User: My target is an AcrR family transcriptional regulator from Gammaproteobacteria, and I have a 64-residue minibinder for it.

Target: MANPAHQSSSSLQTLSQRASREERREQLIKVAAHIVEFEGIDALKHARIAELAGCGRPLVYSYFPKKSDLYFAISESFYRRLEERFTCEEQYQAIRDFLAGDSNRSTQLESLIWDVIDEYGCAGLILRTVPELNEDFQAYHQELVSRYEFRWQRYFLELGADELAARLLLDNCTAITKNFALAYRRGELDRVTSLKRTLAALGALVQNDMQFIQKSLSKKSAL

Starting design: MKKKMTEEDIKQLKVLLLQKKILQRRLKEAKKSKLKFKKKREKFIREMIKEVAQEIIKFLKKFE

Co-folded model of the target and the binder:
């Protein structure tokens, strides 16, 4: 592939912005994420991105040769933005504090998640919760998501969950978060209400599953 | 002189080892895959295994 520095200067200027290649890539990802959130996954096409971004289709293809590259880029960007604001370790500690009766850290970190949603939307969450979108993406996405979520898995394993229970908890927590984030983005809930209801629903889910896990552990000890 | 692990330390180590075992199983599954991104998928899993292995080593060094 040609070095971006060897592209013609007029080609870079015809992108309607004097932006670095990384800034242009980021803009295209935001446009793609907007399409997923507001127009639906089926509307995510190179031509639609080019139209909304005000650039040629060949430029979009140069960044994202295949639709699966778009899915991966949206998901990677979303999770990277989350990690820039807080680590999985900080989330892990916030959940422990919340279950111990201290919700202040959980509220602060959930607010940071909503800040990412304000800037980048919910497309990363949407893609996380649609398991049969594309076989190549699904396999990729599963490993990408696991890379950013394995400390969450660690926490659930510490509580006594097996691998399946930990995965279902994480899947369901993400689906709950997505549904409230979408309601917020659609203007159906204000920011404070959507945050409160998300935390309450996540807490109720984890507490319910902890009771089940603790009952199973007690039966094993008695045997 | 070795420091002894508490019961909580042993529990944490077991969880790290379980995570590594889960990733090793997923690597075997990825190797059987015929999907287009097989090699990249394997690369991601190998990177995660390396990270967990490094965490296990770092954890164990606390007790040396």
């Amino acid at each position: 592939m040609a070095n971006p520095a060897h592209q013609s200067s007029s080609s870079l200027q015809t992108l309607s912005q004097r932006a670095s290649r990384e800034e242009r890539r980021e803009q295209l990802i935001k446009v793609a994420a907007h399409i997923v959130e507001f127009e639906g996954i089926d509307a995510l096409k190179h031509a639609r991105i080019a139209e909304l971004a005000g650039c040629g289709r060949p430029l979009v293809y140069s960044y994202f040769p295949k639709k699966s590259d778009l899915y991966f880029a949206i998901s990677e960007s979303f999770y990277r933005r989350l990690e820039e604001r807080f680590t999985c370790e900080e989330q892990y500690q916030a959940i422990r504090d919340f279950l111990a009766g201290d919700s202040n850290r959980s509220t602060q970190l959930e607010s940071l998640i909503w800040d990412v949603i304000d800037e980048y939307g919910c497309a990363g969450l949407i893609l996380r919760t649609v398991p049969e979108l594309n076989e190549d993406f699904q396999a990729y996405h599963q490993e990408l998501v696991s890379r950013y979520e394995f400390r969450w898995q660690r926490y659930f394993l510490e509580l006594g969950a097996d691998e399946l229970a930990a995965r279902l908890l994480l899947d369901n927590c993400t689906a709950i978060t997505k549904n409230f984030a979408l309601a917020y983005r659609r203007g159906e809930l204000d920011r404070v209400t959507s945050l409160k209801r998300t935390l309450a629903a996540l807490g109720a889910l984890v507490q319910n599953d902890m009771q089940f896990i603790q009952k199973s552990l007690s039966k094993k000890s008695a045997l | 002189m070795k420091k002894k692990m508490t019961e909580e330390d042993i529990k944490q180590l077991k969880v790290l080892l379980l995570q590594k075992k889960i990733l090793q199983r997923r690597l075997k599954e990825a190797k059987k895959s015929k999907l287009k991104f097989k090699k990249k998928r394997e690369k991601f899993i190998r990177e995660m295994i390396k990270e967990v292995a490094q965490e296990i080593i770092k954890f164990l060094k606390k007790f040396e």

How does the binder sit?

Reply: It lays two helices and their connecting loop against a helical face of the target. On helix 1, V15, L16, L18 and Q19 gather around target R154 and L157. Loop residues L35, K36 and F37 lie near target D136. Helix 2 runs from target Y140 past E143, and its E55 forms salt bridges with target R151 and R154. These structures are computed rather than measured, so every effect on binding is a prediction.

User: With that as the baseline, is a candidate carrying L16E and K36Q better, worse or the same for binding?

Reply: Far worse, by prediction. Binder L16 rests against target R154, while binder K36 makes a backbone hydrogen bond to target D136 and sits near the like charge of target K66. The candidate has no reliable bound pose, so its contacts are unknown and neither mutation can be singled out.

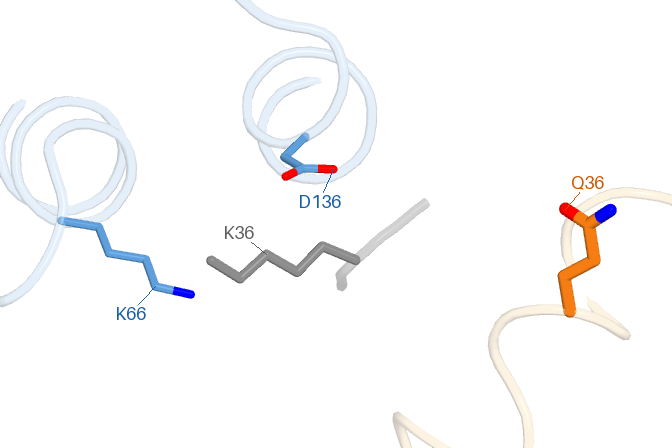
K36Q overlaid on the baseline pose, with the old side chain gray, the new one orange, and target K66 and D136 blue. These views use one predicted model apiece and draw its polar contacts as dashes; only those that persist from model to model count as bonds in the text.

User: Would F37K with M48E hurt the binder's grip?

Reply: Yes, it is expected to weaken binding. Binder F37 lies against target D136 and Y140, and binder M48 against target S146 and R147. Putting charges at two hydrophobic contacts may be the cost, but the candidate's placement is too uncertain to tell.

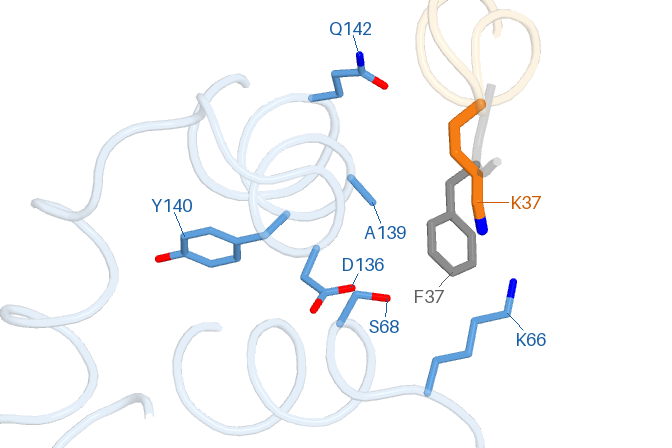
F37K with target K66, S68, D136, A139, Y140 and Q142.

User: Is V15N something I'd regret ordering?

Reply: Probably; predicted binding gets much worse. Binder V15 nestles among target R154, L157 and E158. No dependable pose emerges with asparagine, but a polar amide plausibly suits neither the leucine nor the carbon stems of the two charged residues.

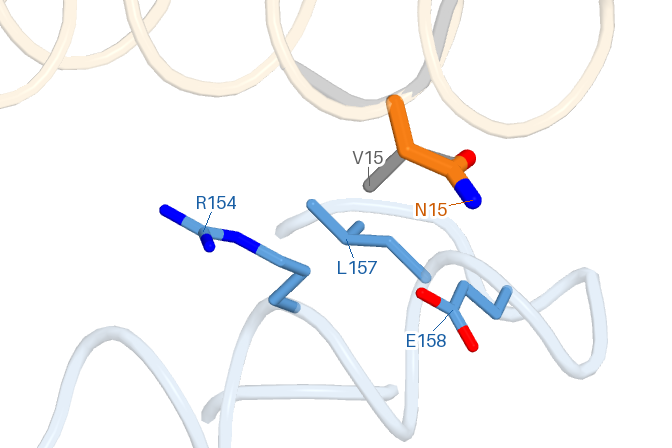
V15N overlaid on the baseline pose, with target R154, L157 and E158.

User: Is F44I better, worse or the same?

Reply: Far better in the predictions, and it becomes the baseline. Binder F44 touches target F72 and E143, whereas I44 fits among target Y140, E143, L144 and R147. Binder R41 also gains contact with target Y140, and binder E51 forms a salt bridge with target R147. The smaller, branched side chain seems to let helix 2 settle more snugly.

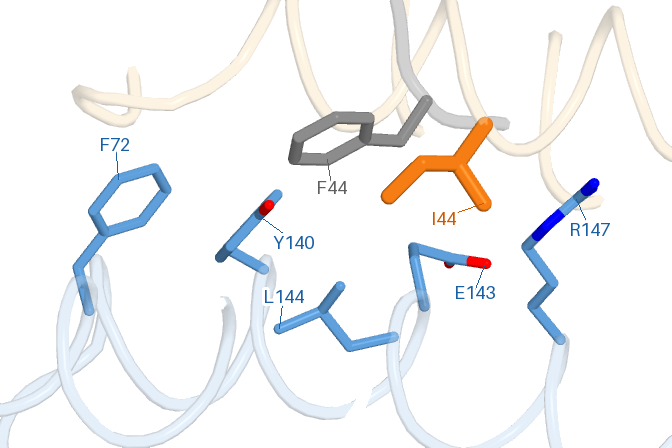
F44I with target F72, Y140, E143, L144 and R147.

User: Would adding V15Y and K36R loosen the grip?

Reply: Yes, modelled binding weakens sharply. In this baseline, binder V15 keeps its three neighbours, and K36 has a salt bridge to target D69. The candidate cannot be placed with confidence. Arginine preserves the charge while tyrosine adds considerable bulk, so crowding at binder position 15 is plausible, though unproven.

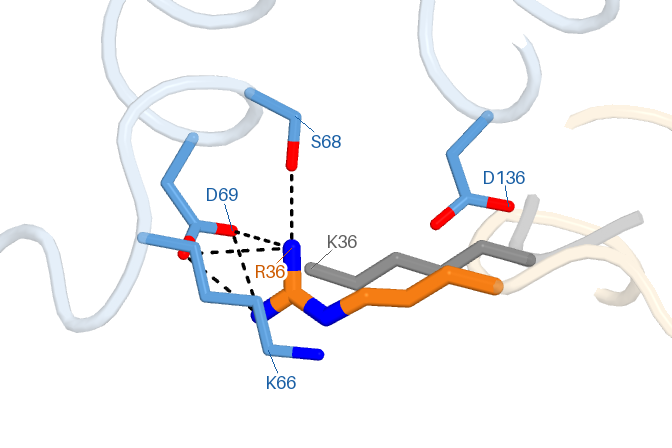
K36R with target K66, S68, D69 and D136.

User: Would I regret ordering L16N?

Reply: Probably; computed binding falls a long way. Binder L16 leans on target R154, which asparagine only grazes. Binder V15 also loses target R154, and binder M48 loses target S146. Leucine's hydrophobic surface appears to be valuable against the arginine's long side chain.

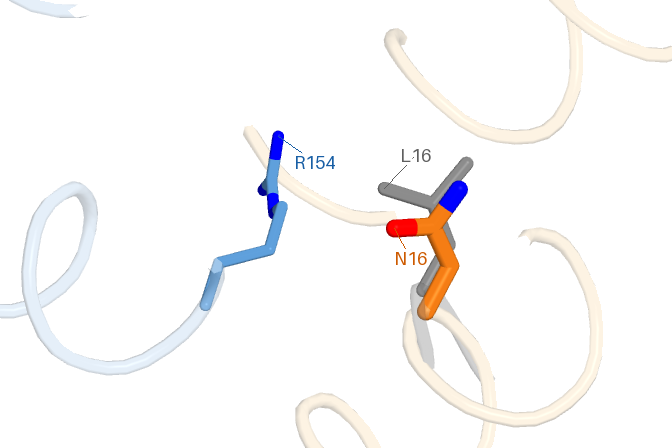
L16N beside target R154.

User: How does V15H with L35N compare with the baseline?

Reply: It is predicted to be far worse. Binder H15 hydrogen-bonds to the backbone of target L157 but lacks valine's contact with target R154. Binder N35 bonds to the backbone of target D136 but lacks leucine's contact with target E135. Among other shifts, binder Q19 and K36 lose their hydrogen bonds to target R154 and D136, respectively. The new bonds apparently fail to repay the disruption.

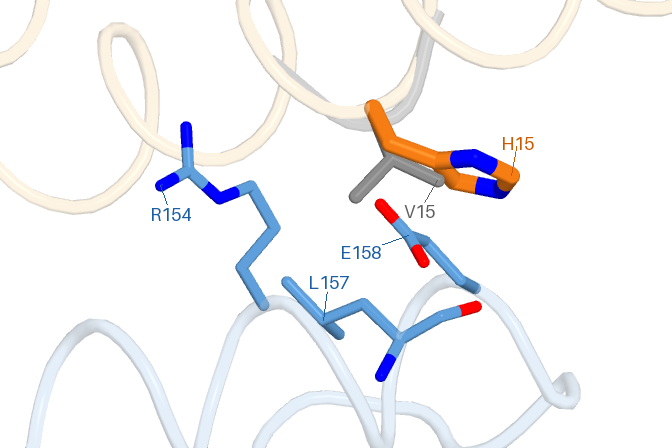
V15H with target R154, L157 and E158.

User: Would L16D with R26Q hurt binding?

Reply: Yes, a large loss is expected. The mutations remove the binder's leucine from target R154, along with the charge that lets binder R26 pair with target E143. Either could matter, and without a trustworthy pose there is no telling what replaces those contacts.

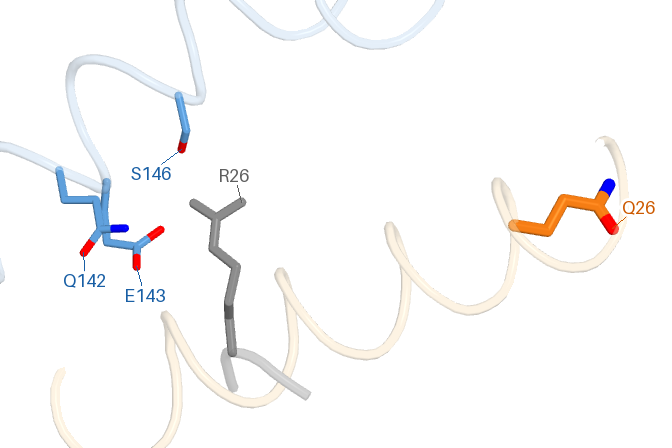
R26Q overlaid on the baseline pose, with target Q142, E143 and S146.

User: Is K36R with F37L an order I'd regret?

Reply: Not really; predicted binding is about unchanged, and the baseline stays. Binder R36 adds a hydrogen bond to target S68 and a salt bridge to target D136. Binder L37 keeps target Y140 but gives up the ring's contacts with target F72 and D136, so gains and losses may cancel. This also hints that V15Y is the trouble in the earlier pairing with K36R.

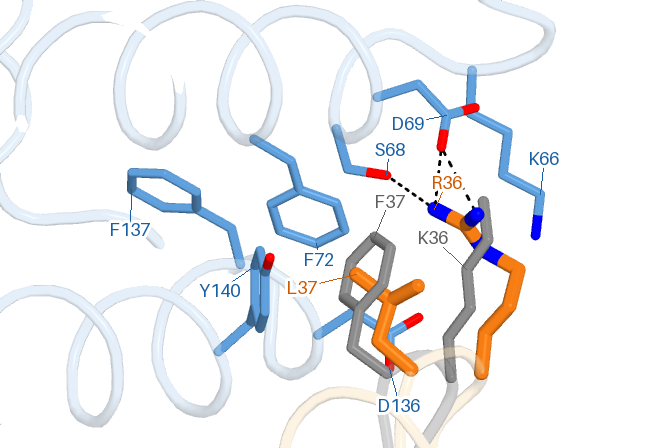
K36R and F37L with target K66, S68, D69, F72, D136, F137 and Y140.

User: Is K11R better, worse or the same?

Reply: About the same, as modelled, so it is not carried forward. Binder K11 hydrogen-bonds to the backbone of target E158, while arginine hardly reaches that residue. That bond seems to contribute little.

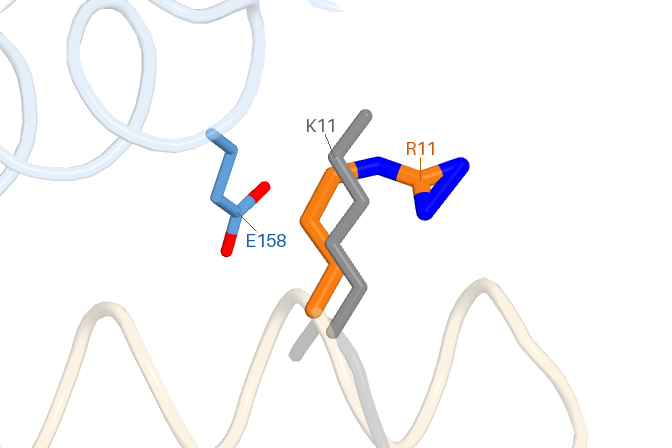
K11R beside target E158.

User: Would V15M weaken the hold on the target?

Reply: Yes, the predicted drop is large. Methionine keeps binder V15's contacts with target L157 and E158 but loses R154. Being hydrophobic is apparently not enough here; the site probably needs a compact side chain too.

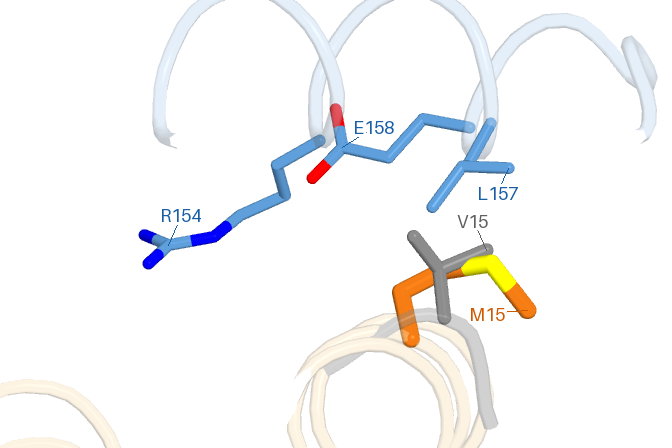
V15M with target R154, L157 and E158.

User: Would I regret a candidate with K40L and R41T?

Reply: Probably; it is expected to bind much less well. Binder K40 spans target F72 and Y140, but leucine reaches only Y140. Binder R41 covers target A139, Y140 and E143, but threonine keeps only E143. The lost reach may outweigh a new salt bridge between binder R26 and target E163.

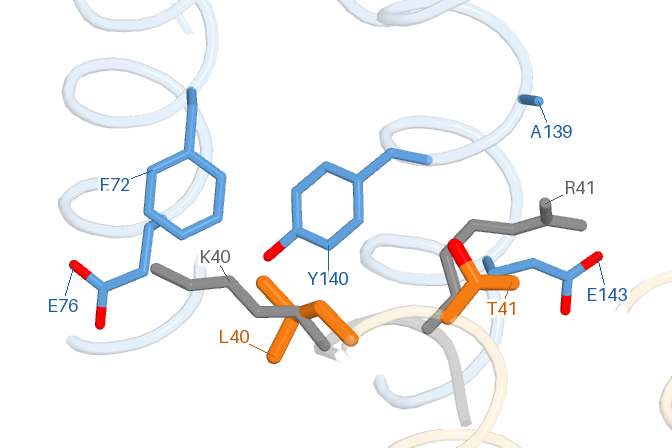
K40L and R41T with target F72, E76, A139, Y140 and E143.

User: Where does K40I alone stand against the baseline?

Reply: Worse, by prediction. Like leucine, isoleucine retains target Y140 and misses F72. Binder F37 picks up target S68, and binder K36 no longer sits near the like charge of target K66, yet these do not compensate. Lysine's length or charge seems useful at this position.

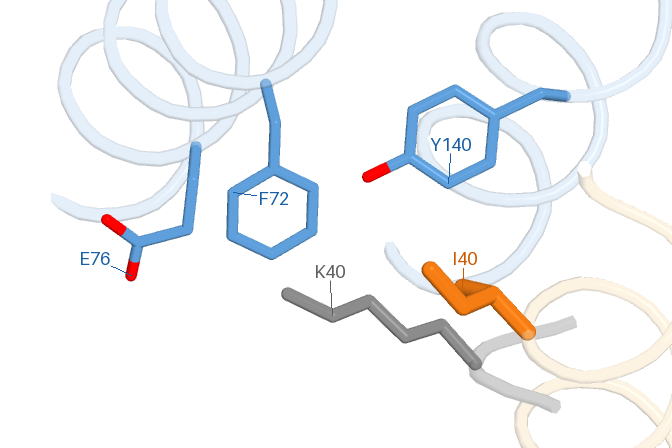
K40I with target F72, E76 and Y140.

User: Would I22Y with R26Y hurt the grip?

Reply: Yes, severely, according to the predictions. Binder I22 rests on target E163, and binder R26 engages target E143 and S146. No convincing pose is found for the candidate, so the bulk of two rings and the missing positive charge are only possible causes.

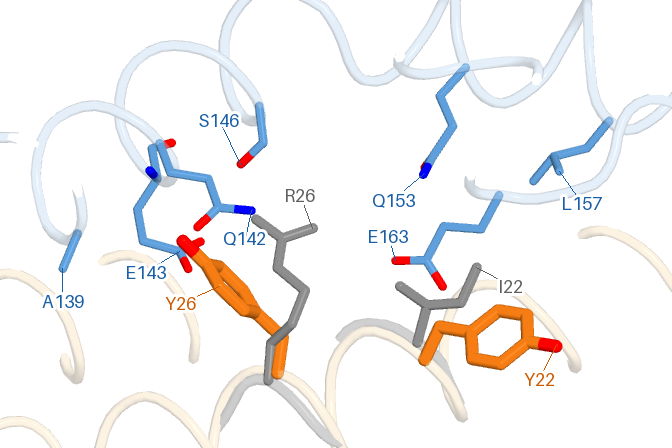
I22Y and R26Y overlaid on the baseline pose, with target A139, Q142, E143, S146, Q153, L157 and E163.

User: Is E55F something I'd regret, binding-wise?

Reply: Probably; computed binding gets worse. Binder E55 forms salt bridges with target R151 and R154, whereas phenylalanine simply lies against R154. Binder E51 also switches its salt bridge from target R147 to R151. This arginine-rich patch seems to prefer an acidic partner.

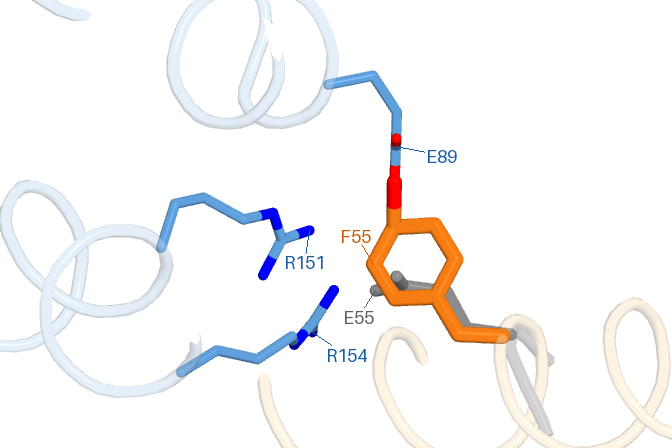
E55F with target E89, R151 and R154.

User: Is F37Y with R41K better, worse or the same?

Reply: Predicted to be worse. Binder Y37 gains a hydrogen bond to target D69 but loses target D136, and binder K41 keeps only target E143 of arginine's partners. Binder K36 also lets go of target D136, and binder R26 loses its hydrogen bond to target S146. Though conservative, the two mutations together seem to loosen the region around the loop.

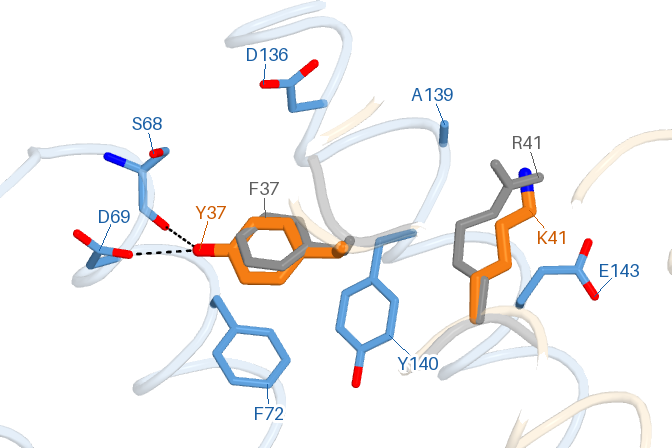
F37Y and R41K with target S68, D69, F72, D136, A139, Y140 and E143.

User: Would V15A with R26K hurt the grip?

Reply: No, it is predicted to improve it, and this becomes the baseline. Binder A15 keeps target L157 and E158 but not R154. Binder K26 keeps the salt bridge to target E143 but not the hydrogen bond to target S146. Elsewhere, binder Q12 settles against target E158 and binder E51 adds a salt bridge to target R151, although binder E8 nears the like charge of target E158. Smaller side chains may allow closer seating, but the contacts do not clearly explain the gain, and neither mutation can take the credit alone.

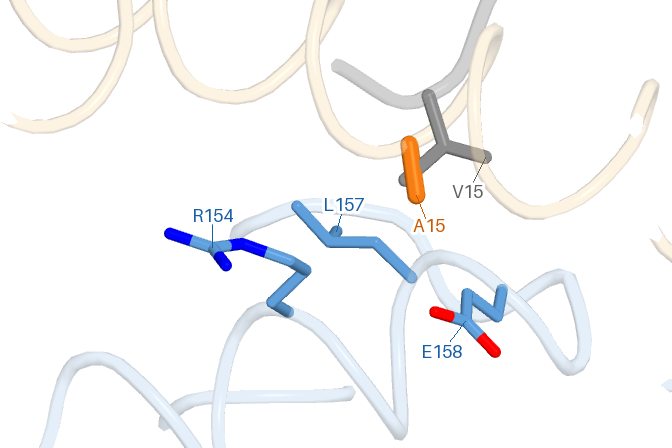
V15A with target R154, L157 and E158.

User: Which design comes out best overall?

Reply: The one carrying V15A, R26K and F44I. It is predicted to bind far better than the starting design, and its interface is modelled with confidence.

Final design: MKKKMTEEDIKQLKALLLQKKILQRKLKEAKKSKLKFKKKREKIIREMIKEVAQEIIKFLKKFE

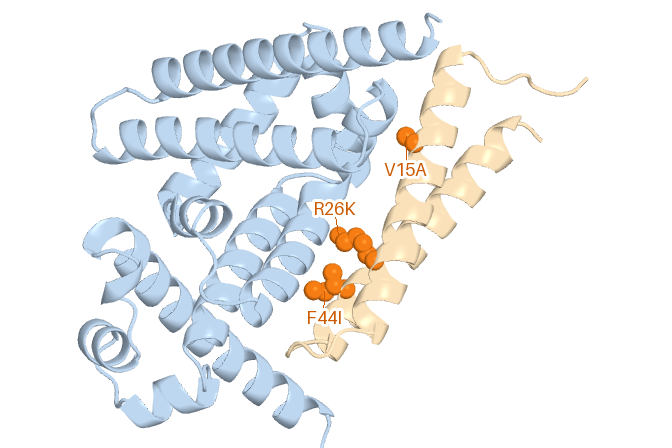
The final complex, with the target pale blue, the binder pale orange, and the side chains changed by V15A, R26K and F44I as orange spheres.

User: What does this target want from a binder?

Reply: On helix 1, the predictions favor a small nonpolar residue at position 15, facing target L157 and E158, and leucine at 16 against target R154. Binder Q19 supplies hydrogen bonds nearby, though no candidate tests it. Positive side chains at binder positions 25 and 26 meet target E163 and E143.

In the loop, they favor keeping L35, a long basic residue at 36 and phenylalanine at 37, all around target D136.

On helix 2, the clearest preference is isoleucine over phenylalanine at 44, among target Y140, E143, L144 and R147. The binder's long K40 and R41 cover target Y140, its hydrophobic M48 lies on target R147 and F150, and its acidic E51 and E55 pair with the patch of target R147, R151 and R154.

The predictions argue against bulky or polar residues at binder position 15, polar or acidic ones at 16, shorter hydrophobic ones at 40, and trading the acid at 55 for an aromatic ring. They also discourage adding a hydrogen bond at the expense of close packing that is already there.